The target is a GmrSD restriction endonuclease domain-containing protein from Escherichia coli.

Target sequence: MSLLRKRRDKSKSLSQKSLIECLTCLERFHFRFNAICRLRPSGIDAKYSVLAVSLDKATNKRSIESTISEAIAYFSAKSPNEKVFNEAFVKNLFYTNKKASQRKLIMYIFERFEKKLRGTNELKLDLVSLEHIGAQSSFDSKVVGLMGNLLPLCFTLNESCKNDSLSKKINEYKKSNLKVVNEFIDEYSSNDEEWNAQKVQIRTLSMSAKAYNMI

Starting minibinder sequence: MERAMLEFLRALFRKRGSEEMLDFYIDRYRGYGDSDNPTARRNLEIFEELREEYRRARDSGDEDRFRYFR

The predicted pose of the binder on its target:
């Protein structure tokens, strides 16, 4: 074994597991609180300042881990509950060609769904577009941009779907390698009823429940 | 206000962290950059700012200030 090991080895007090747990907690909190619910940060900056001072003062593993545990407890308790999150998910996420500012946030959510279904973080959704299941030209304008009417789909498959009915689109969707698309097919390909605004709203709420716990 | 989150993350990464971890979280947060919510956009900016601080410290050899996020 080389004696040239860097100072970065396990001589540090903070474990990598605790660091990742803390960062995961912060990612989840800010996704729920800021990105989706658009809540105003009241008292959060003061808490961050207190935690930063406490962490800088901490000189041993126990006190460092105690500060990390305090941070996790605080942000977990401050997180919006599922009802508040679900209402915001339906209200605040919308994508059409004319209202495209949230494209990347919506793709982030689909990527997290896809990675959960695959069980790995190795896939990126860099070369896909957002397919509207109910076409933008003919579907209810109030619901056409909701998450429940969207699928990530590669550019060529998206263009092949055009404004076709869902029954015709299913044939193109089956060509996708994305598990999110296959999940949609499994849930909705055998439906006796046509794709409509109520089904979009139902799927949007289902996706919201997944998003609340998955990020 | 955003400085408080940056100060916490700076303190956290002084205890343990690496440029690879900063790259990983910047990639995960890339969707926040297009959010209508300015605070959500700031989350990405905070990680980008911390990575630049790491790079400046590495390039200057100022090990004591940042302990090299290596």
């Amino acid at each position: 074994m080389s004696l040239l090991r860097k100072r970065r080895d396990k001589s540090k007090s903070l474990s990598q597991k605790s660091l990742i747990e803390c960062l995961t907690c912060l990612e989840r909190f800010h996704f729920r609180f800021n990105a989706i619910c658009r809540l105003r940060p009241s008292g959060i900056d003061a808490k961050y300042s207190v935690l930063a001072v406490s962490l800088d003062k901490a000189t041993n593993k126990r006190s460092i881990e105690s500060t990390i545990s305090e941070a996790i407890a605080y942000f977990s308790a401050k997180s919006p509950n599922e009802k508040v999150f679900n209402e915001a998910f339906v209200k605040n996420l919308f994508y059409t060609n004319k209202k495209a500012s949230q494209r990347k946030l919506i793709m982030y959510i689909f990527e997290r769904f896809e990675k959960k279904l695959r069980g790995t973080n190795e896939l990126k959704l860099d070369l896909v577009s957002l397919e509207h299941i109910g076409a933008q030209s003919s579907f209810d304008s109030k619901v056409v941009g909701l998450m429940g009417n969207l699928l990530p789909l590669c550019f060529t498959l998206n263009e092949s779907c055009k404004n076709d009915s869902l029954s015709k689109k299913i044939n193109e969707y089956k060509k996708s390698n994305l598990k999110v698309v296959n999940e949609f097919i499994d849930e909705y390909s055998s439906n006796d009823e046509e794709w409509n605004a109520q089904k979009v709203q139902i799927r949007t709420l289902s996706m919201s429940a997944k998003a609340y716990n998955m990020i | 206000m955003e400085r408080a989150m940056l100060e916490f993350l700076r303190a956290l990464f002084r205890k343990r962290g690496s440029e690879e971890m900063l790259d990983f979280y910047i990639d995960r947060y890339r969707g926040y950059g297009d959010s209508d919510n300015p605070t959500a956009r700031r989350n990405l900016e905070i990680f980008e700012e911390l990575r630049e601080e790491y790079r400046r410290a590495r390039d200057s050899g100022d090990e004591d200030r940042f302990r090299y996020f290596r």

Every structure and outcome here reflects a computed view of the interface rather than a laboratory measurement.

## Variant 1: K15V and R16Y

With K15V and R16Y, predicted binding gets far worse than in the starting design. At the end of helix 1, binder K15 lies against target L14, L55 and I64 and hydrogen-bonds to the backbone of L55 and A58; valine keeps only I64. In the adjoining loop, tyrosine loses the hydrogen bond from binder R16 to the target L14 backbone. The binder also shifts and loses salt bridges elsewhere.

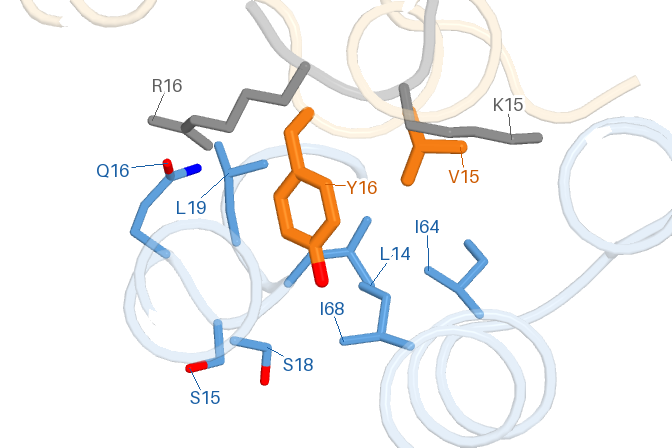
K15V and R16Y near target L14, L19, I64 and I68, with old side chains gray, new ones orange and target residues blue. These views use one predicted model apiece and draw its polar contacts as dashes; the text follows the consensus of the predictions, so the two can differ.

## Variant 2: R16Y

The predicted effect of R16Y alone on binding is unfavorable. Tyrosine leaves target L14 and Q16 for I64, E65 and I68, and the binder moves. A new hydrogen bond to target E65 apparently does not compensate. The drop is smaller than in variant 1, suggesting that K15V adds harm there.

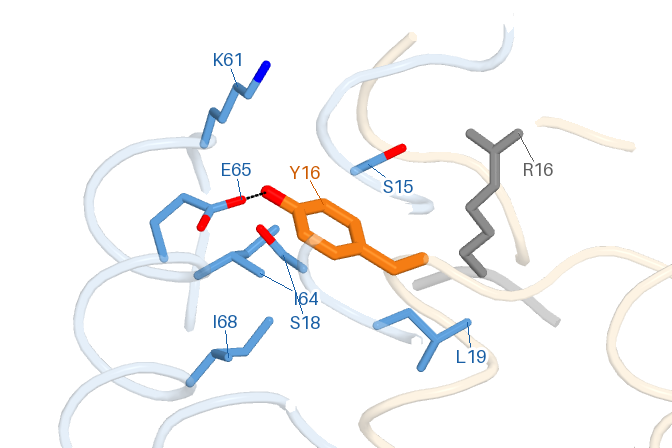
R16Y beside target S15, L19, I64, E65 and I68.

## Variant 3: R28S

Modelled target engagement with R28S is greatly reduced relative to the working design, still the starting sequence. Binder R28, in helix 2, forms a salt bridge with target E27, which the short, neutral serine hardly reaches. That pairing seems to outweigh any repulsion from nearby target R112.

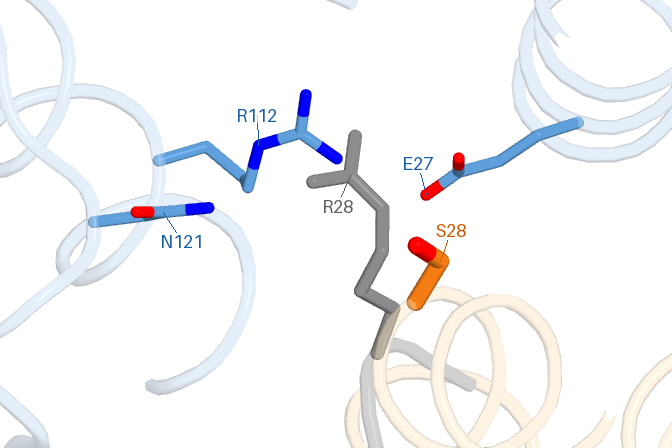
R28S with target E27, R112 and N121.

## Variant 4: R14L and R16K

R14L and R16K yield a binder predicted to grip the target more firmly. Leucine gives up a salt bridge to target D56. Lysine loses the backbone hydrogen bond but keeps its positive charge and stays against target L14, Q16 and L19. Farther away, binder Y29 gains a hydrogen bond to target H30. Neither substitution can be credited alone, and both enter the working design.

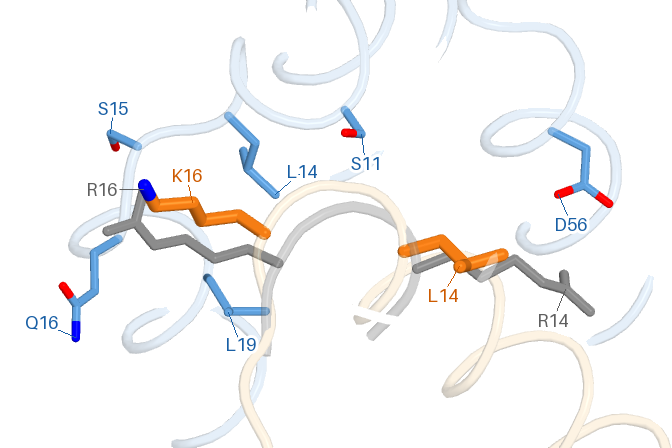
R14L and R16K near target S11, L14, Q16, L19 and D56.

## Variant 5: F24E

Following F24E, predicted binding is reduced. Neither side chain at this helix 2 position holds a lasting contact with the target, yet binder Y29 loses its hold on target H30. The effect is probably indirect: phenylalanine may support the binder's own packing in a way that charged glutamate cannot.

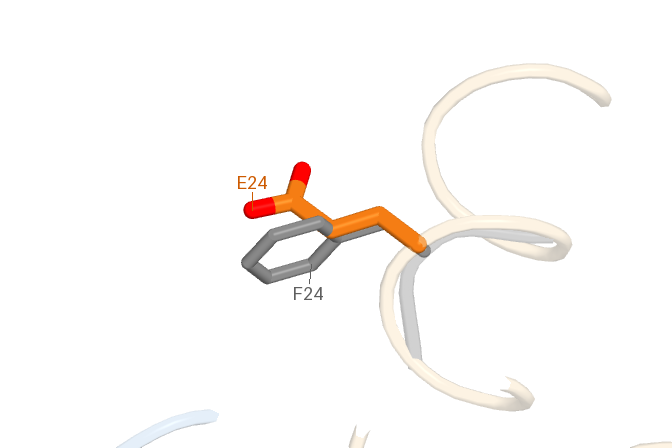
F24E, with no target residue close enough to show.

## Variant 6: Y32M

With Y32M, predicted binding gets better. Methionine, in helix 2, keeps tyrosine's contacts with target A35 and Y108 and also reaches F31. Neighboring binder G31 recovers a backbone hydrogen bond to target L105 that was lost in variant 4, and binder Y29 gains one to the target E27 backbone. A flexible, nonpolar chain may fit this hydrophobic patch more easily than a rigid ring. Y32M joins the working design.

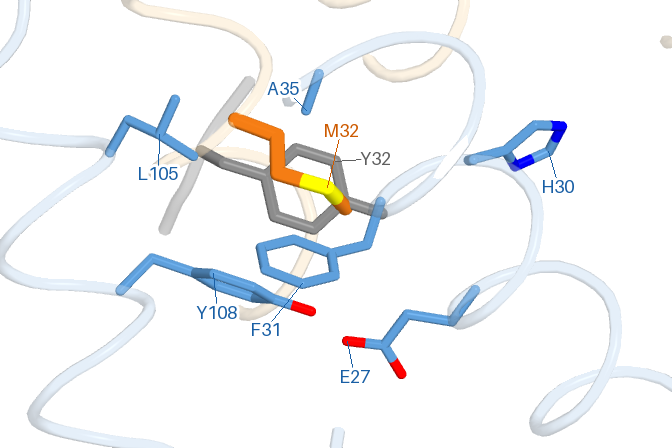
Y32M among target F31, A35, L105 and Y108.

## Variant 7: E2S

The computed effect of E2S on binding is essentially null. Glutamate and serine both only graze target D45 from the start of helix 1, so removing the negative charge probably relieves little repulsion. The working design keeps E2.

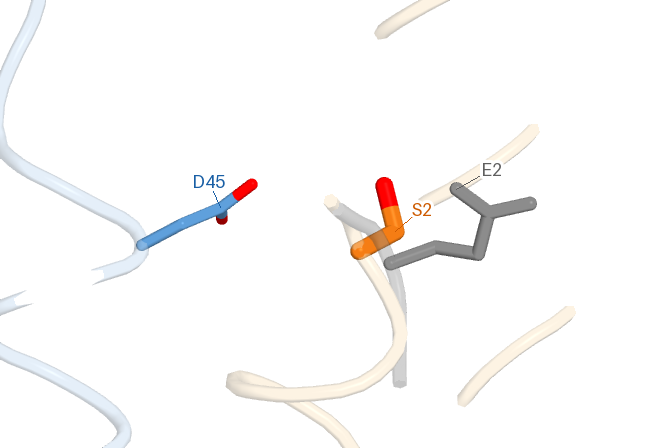
E2S beside target D45.

## Variant 8: N37S and Y68P

With N37S and Y68P, modelled engagement is comparable to that of the working design. In the loop after helix 2, serine preserves asparagine's hydrogen bond to the target N34 backbone. Proline in helix 4 drops tyrosine's contacts with target L4 and K6, while binder D36 and A40 pick up target Q102 and A35, respectively. These changes may offset one another, and neither substitution is kept.

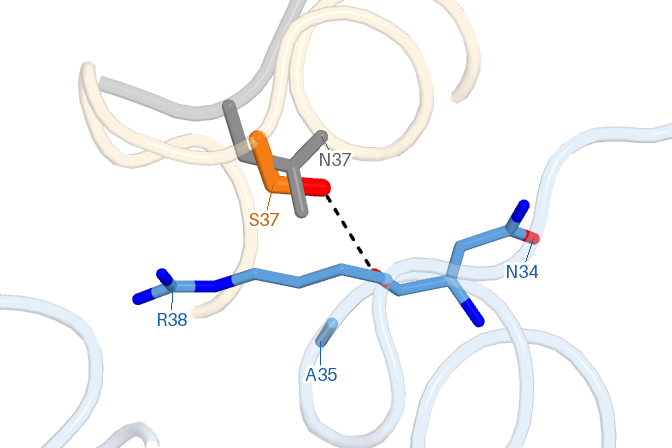
N37S with target N34, A35 and R38.

## Variant 9: N37S

N37S alone yields a binder expected to hold the target far less firmly. This time serine fails to keep the bond to the target N34 backbone, and binder Y29 loses its hydrogen bond to target H30. The shorter side chain may be a less dependable anchor. The contacts do not explain why it fares better alongside Y68P.

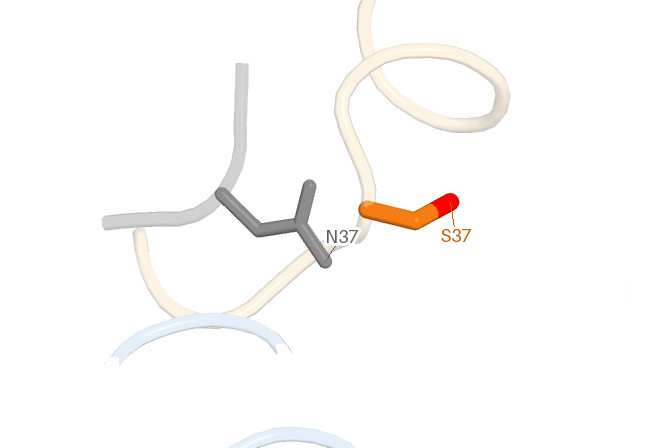
N37S with the old binder overlaid on the new pose and no target residue near enough to draw.

## Variant 10: K15L and E49R

Following K15L and E49R, predicted binding is about the same. Leucine loses lysine's hydrogen bonds to the target backbone but still covers target L14, L55 and I64, and adds K10. Compared with valine in variant 1, this suggests that nonpolar reach matters more here than charge. Binder position 49, in helix 3, stays off the interface. Neither substitution is carried forward.

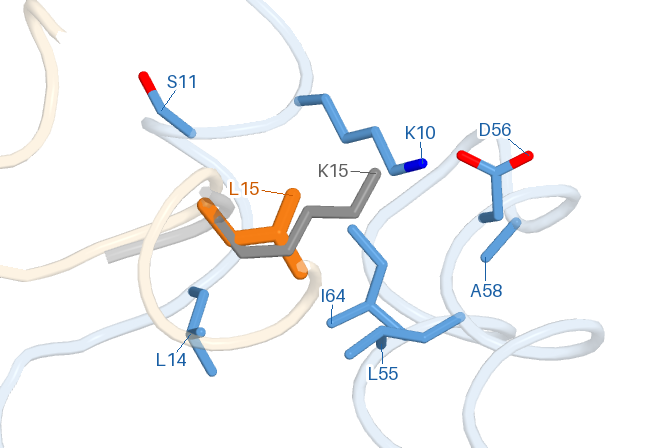
K15L among target K10, L14, L55, A58 and I64.

## Variant 11: M1D and R65F

When it comes to M1D and R65F, predicted binding stays roughly where it was. The binder's first residue loses its backbone hydrogen bond to target D45, while position 65 in helix 4 engages the target in neither form. The terminal bond appears dispensable, and the working design is unchanged.

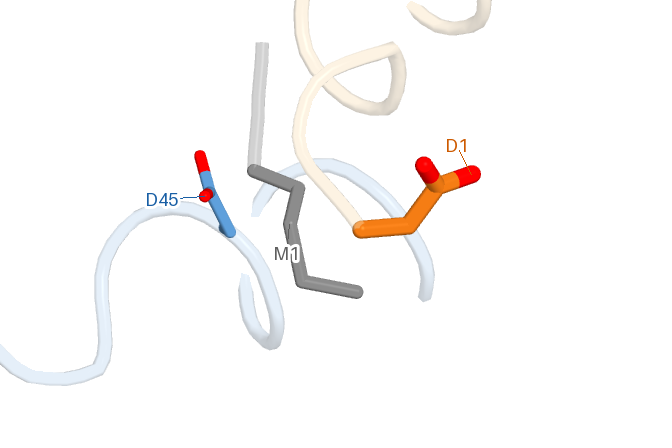
M1D next to target D45.

## Variant 12: K16M and R67S

The predicted effect of K16M with R67S is unfavorable. Methionine leaves target L14 and Q16 for I64 and I68, much as tyrosine does in variant 2, and binder K15 loses its packing against target L55. Binder position 67 only skims the target before and after. The parallel points to the loop substitution as the likelier cause, though it is not tested alone.

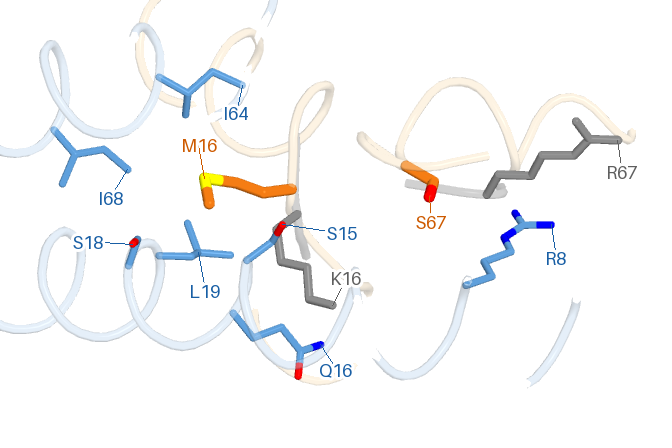
K16M and R67S near target R8, S15, L19, I64 and I68.

## Variant 13: R65V and R67E

Computed engagement with R65V and R67E is comparable to that of the working design. Binder position 65 remains clear of the target, and position 67 loses only a glancing contact with target R7. Glutamate finds no stable partner on the target's basic N-terminal stretch, which may be why reversing the charge brings nothing. The pair is not kept.

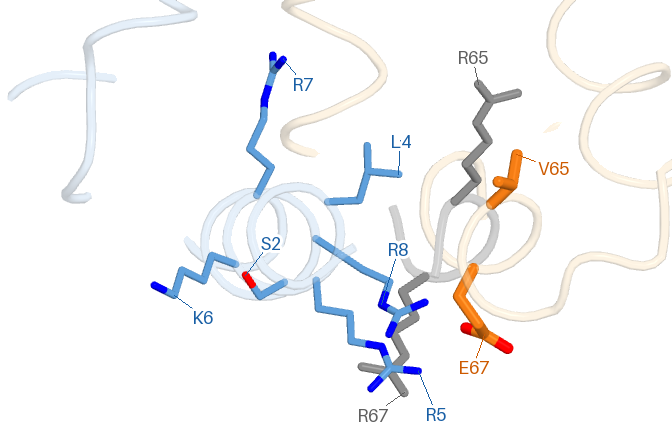
R65V and R67E alongside target L4, R5, K6, R7 and R8.

## Variant 14: Y25L

Y25L yields a binder predicted to grip about as firmly as the working design. Leucine in helix 2 rests on target L23 just as tyrosine does, and binder M21 now joins it there. Nonpolar contact seems sufficient without the ring or hydroxyl. The working design retains Y25.

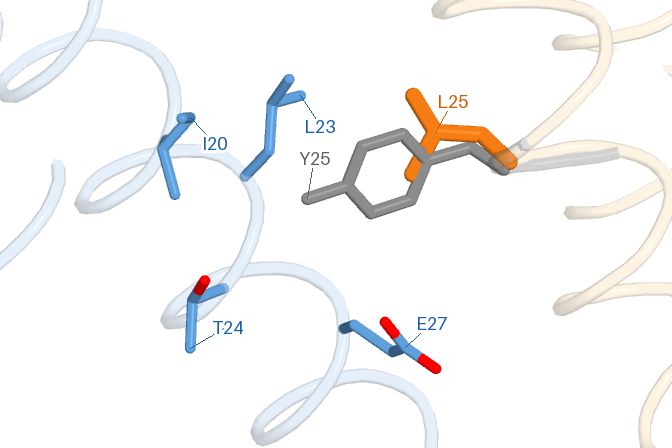
Y25L facing target I20, L23, T24 and E27.

## Variant 15: M5F and L14W

Following M5F and L14W, both in helix 1, modelled binding is essentially unaltered. Phenylalanine meets target H30 and Y48 as methionine does, and tryptophan only brushes target S11. The extra aromatic bulk appears to find little new surface, and neither substitution is adopted.

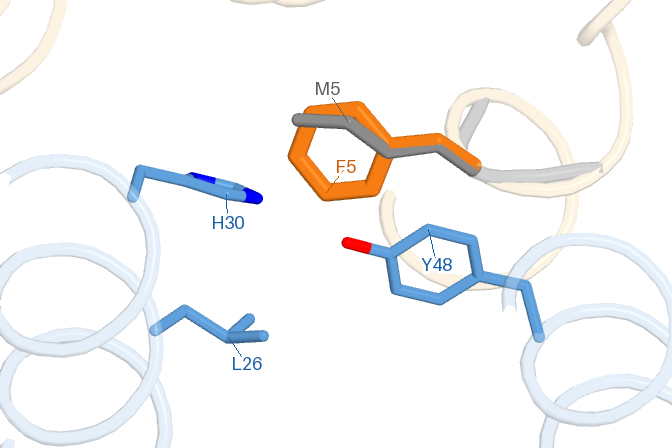
M5F with target L26, H30 and Y48.

## Variant 16: L12M and G31K

With L12M and G31K, predicted binding stays about level. Methionine in helix 1 trades target L23 for L14 and I68. Lysine in helix 2 keeps the backbone bond to target L105, lies against Y108 and forms a salt bridge with E111. Binder K15 loses its hydrogen bonds to the target backbone, however, and binder Y29 its bond to target H30. Gains and losses plausibly cancel, and the working design stands.

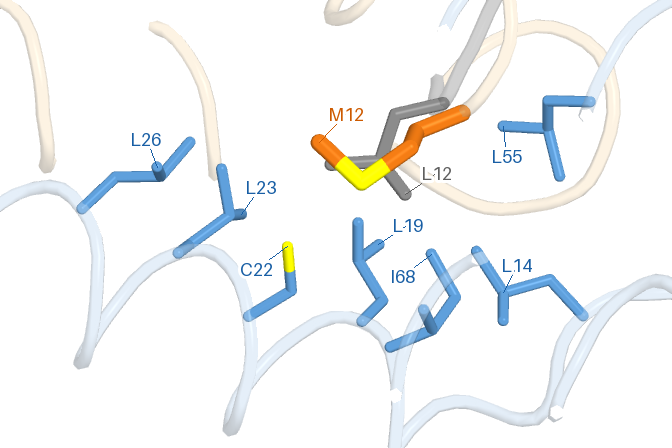
L12M among target L14, L19, C22, L23, L55 and I68.

## Variant 17: R28W

The predicted effect of R28W on binding is strongly unfavorable. Tryptophan cannot form the salt bridge to target E27 and scarcely meets that residue. The binder repositions, and its Y29 loses both target H30 and the hydrogen bond to the target E27 backbone. Since small serine and bulky tryptophan both fare badly, arginine's charge and reach are probably what count.

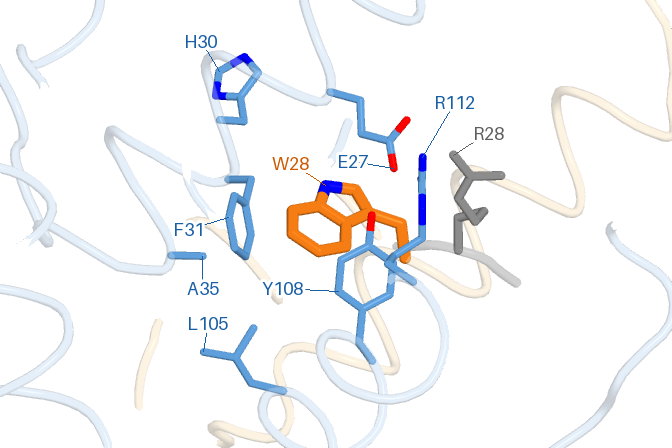
R28W near target E27, H30, F31, Y108 and R112.

## Variant 18: L12F and R70M

With L12F and R70M, modelled engagement falls far below that of the working design. Phenylalanine keeps target L19, C22, L23 and L55 and adds I68, but binder F8 loses target C22, and binder Y29 loses its hydrogen bonds to target E27 and H30. At the binder's C-terminus, R70M removes only a faint contact with target R8. Crowding by the ring is a plausible cause, although the two substitutions are not separated.

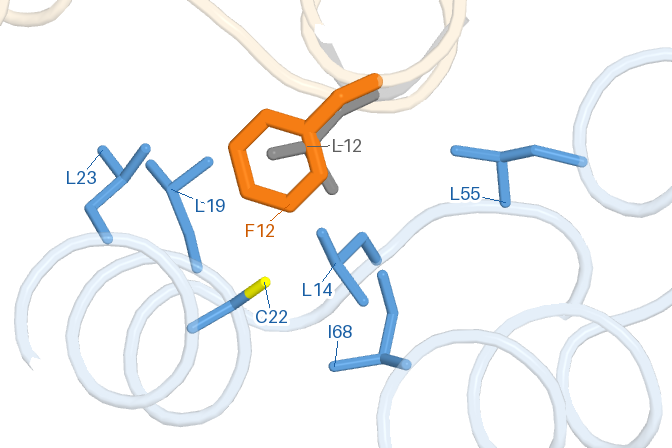
L12F among target L19, C22, L23, L55 and I68.

## The final design

The best design overall carries R14L, R16K and Y32M. It is predicted to bind better than the starting design, and its interface is modelled with confidence.

Final sequence: MERAMLEFLRALFLKKGSEEMLDFYIDRYRGMGDSDNPTARRNLEIFEELREEYRRARDSGDEDRFRYFR

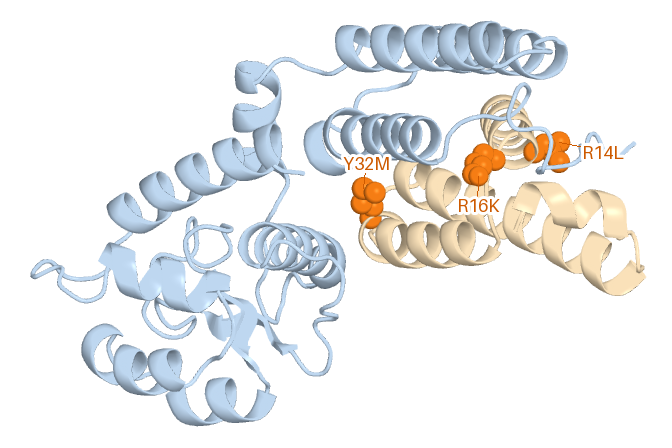
The whole final complex, with the target pale blue, the binder pale orange and the side chains from R14L, R16K and Y32M as orange spheres.

## What the target wants from a binder

The predictions favor a nonpolar face on helix 1. Binder M5, F8, A11, L12 and F13 cover a surface that includes target L19, C22, L23, Y48 and L55, although only positions 5 and 12 are varied. In paired substitutions, phenylalanine is tolerated at 5 and methionine at 12. Binder position 15 seems to need the reach of lysine or leucine, and position 16 does best with a flexible, positive side chain lying against target L14, Q16 and L19.

On helix 2, the predictions favor arginine at 28 to pair with target E27, and methionine over tyrosine at 32 against target F31, A35 and Y108. Binder position 25 accepts tyrosine or leucine, and asparagine at loop position 37 is the more reliable link to the target N34 backbone. The hydrogen bond from binder Y29 to target H30 is worth preserving: it disappears in several poorer variants, though variant 16 absorbs its loss.

The predictions argue against removing the charge at binder position 28, shortening N37 on its own, or replacing F24 with glutamate, even though F24 lies off the interface. They also disfavor tyrosine at 16 and, on evidence from paired substitutions only, methionine at 16, valine at 15 and phenylalanine at 12. The substitutions tried at peripheral binder positions 1, 2, 49, 65 and 67 bring no predicted gain.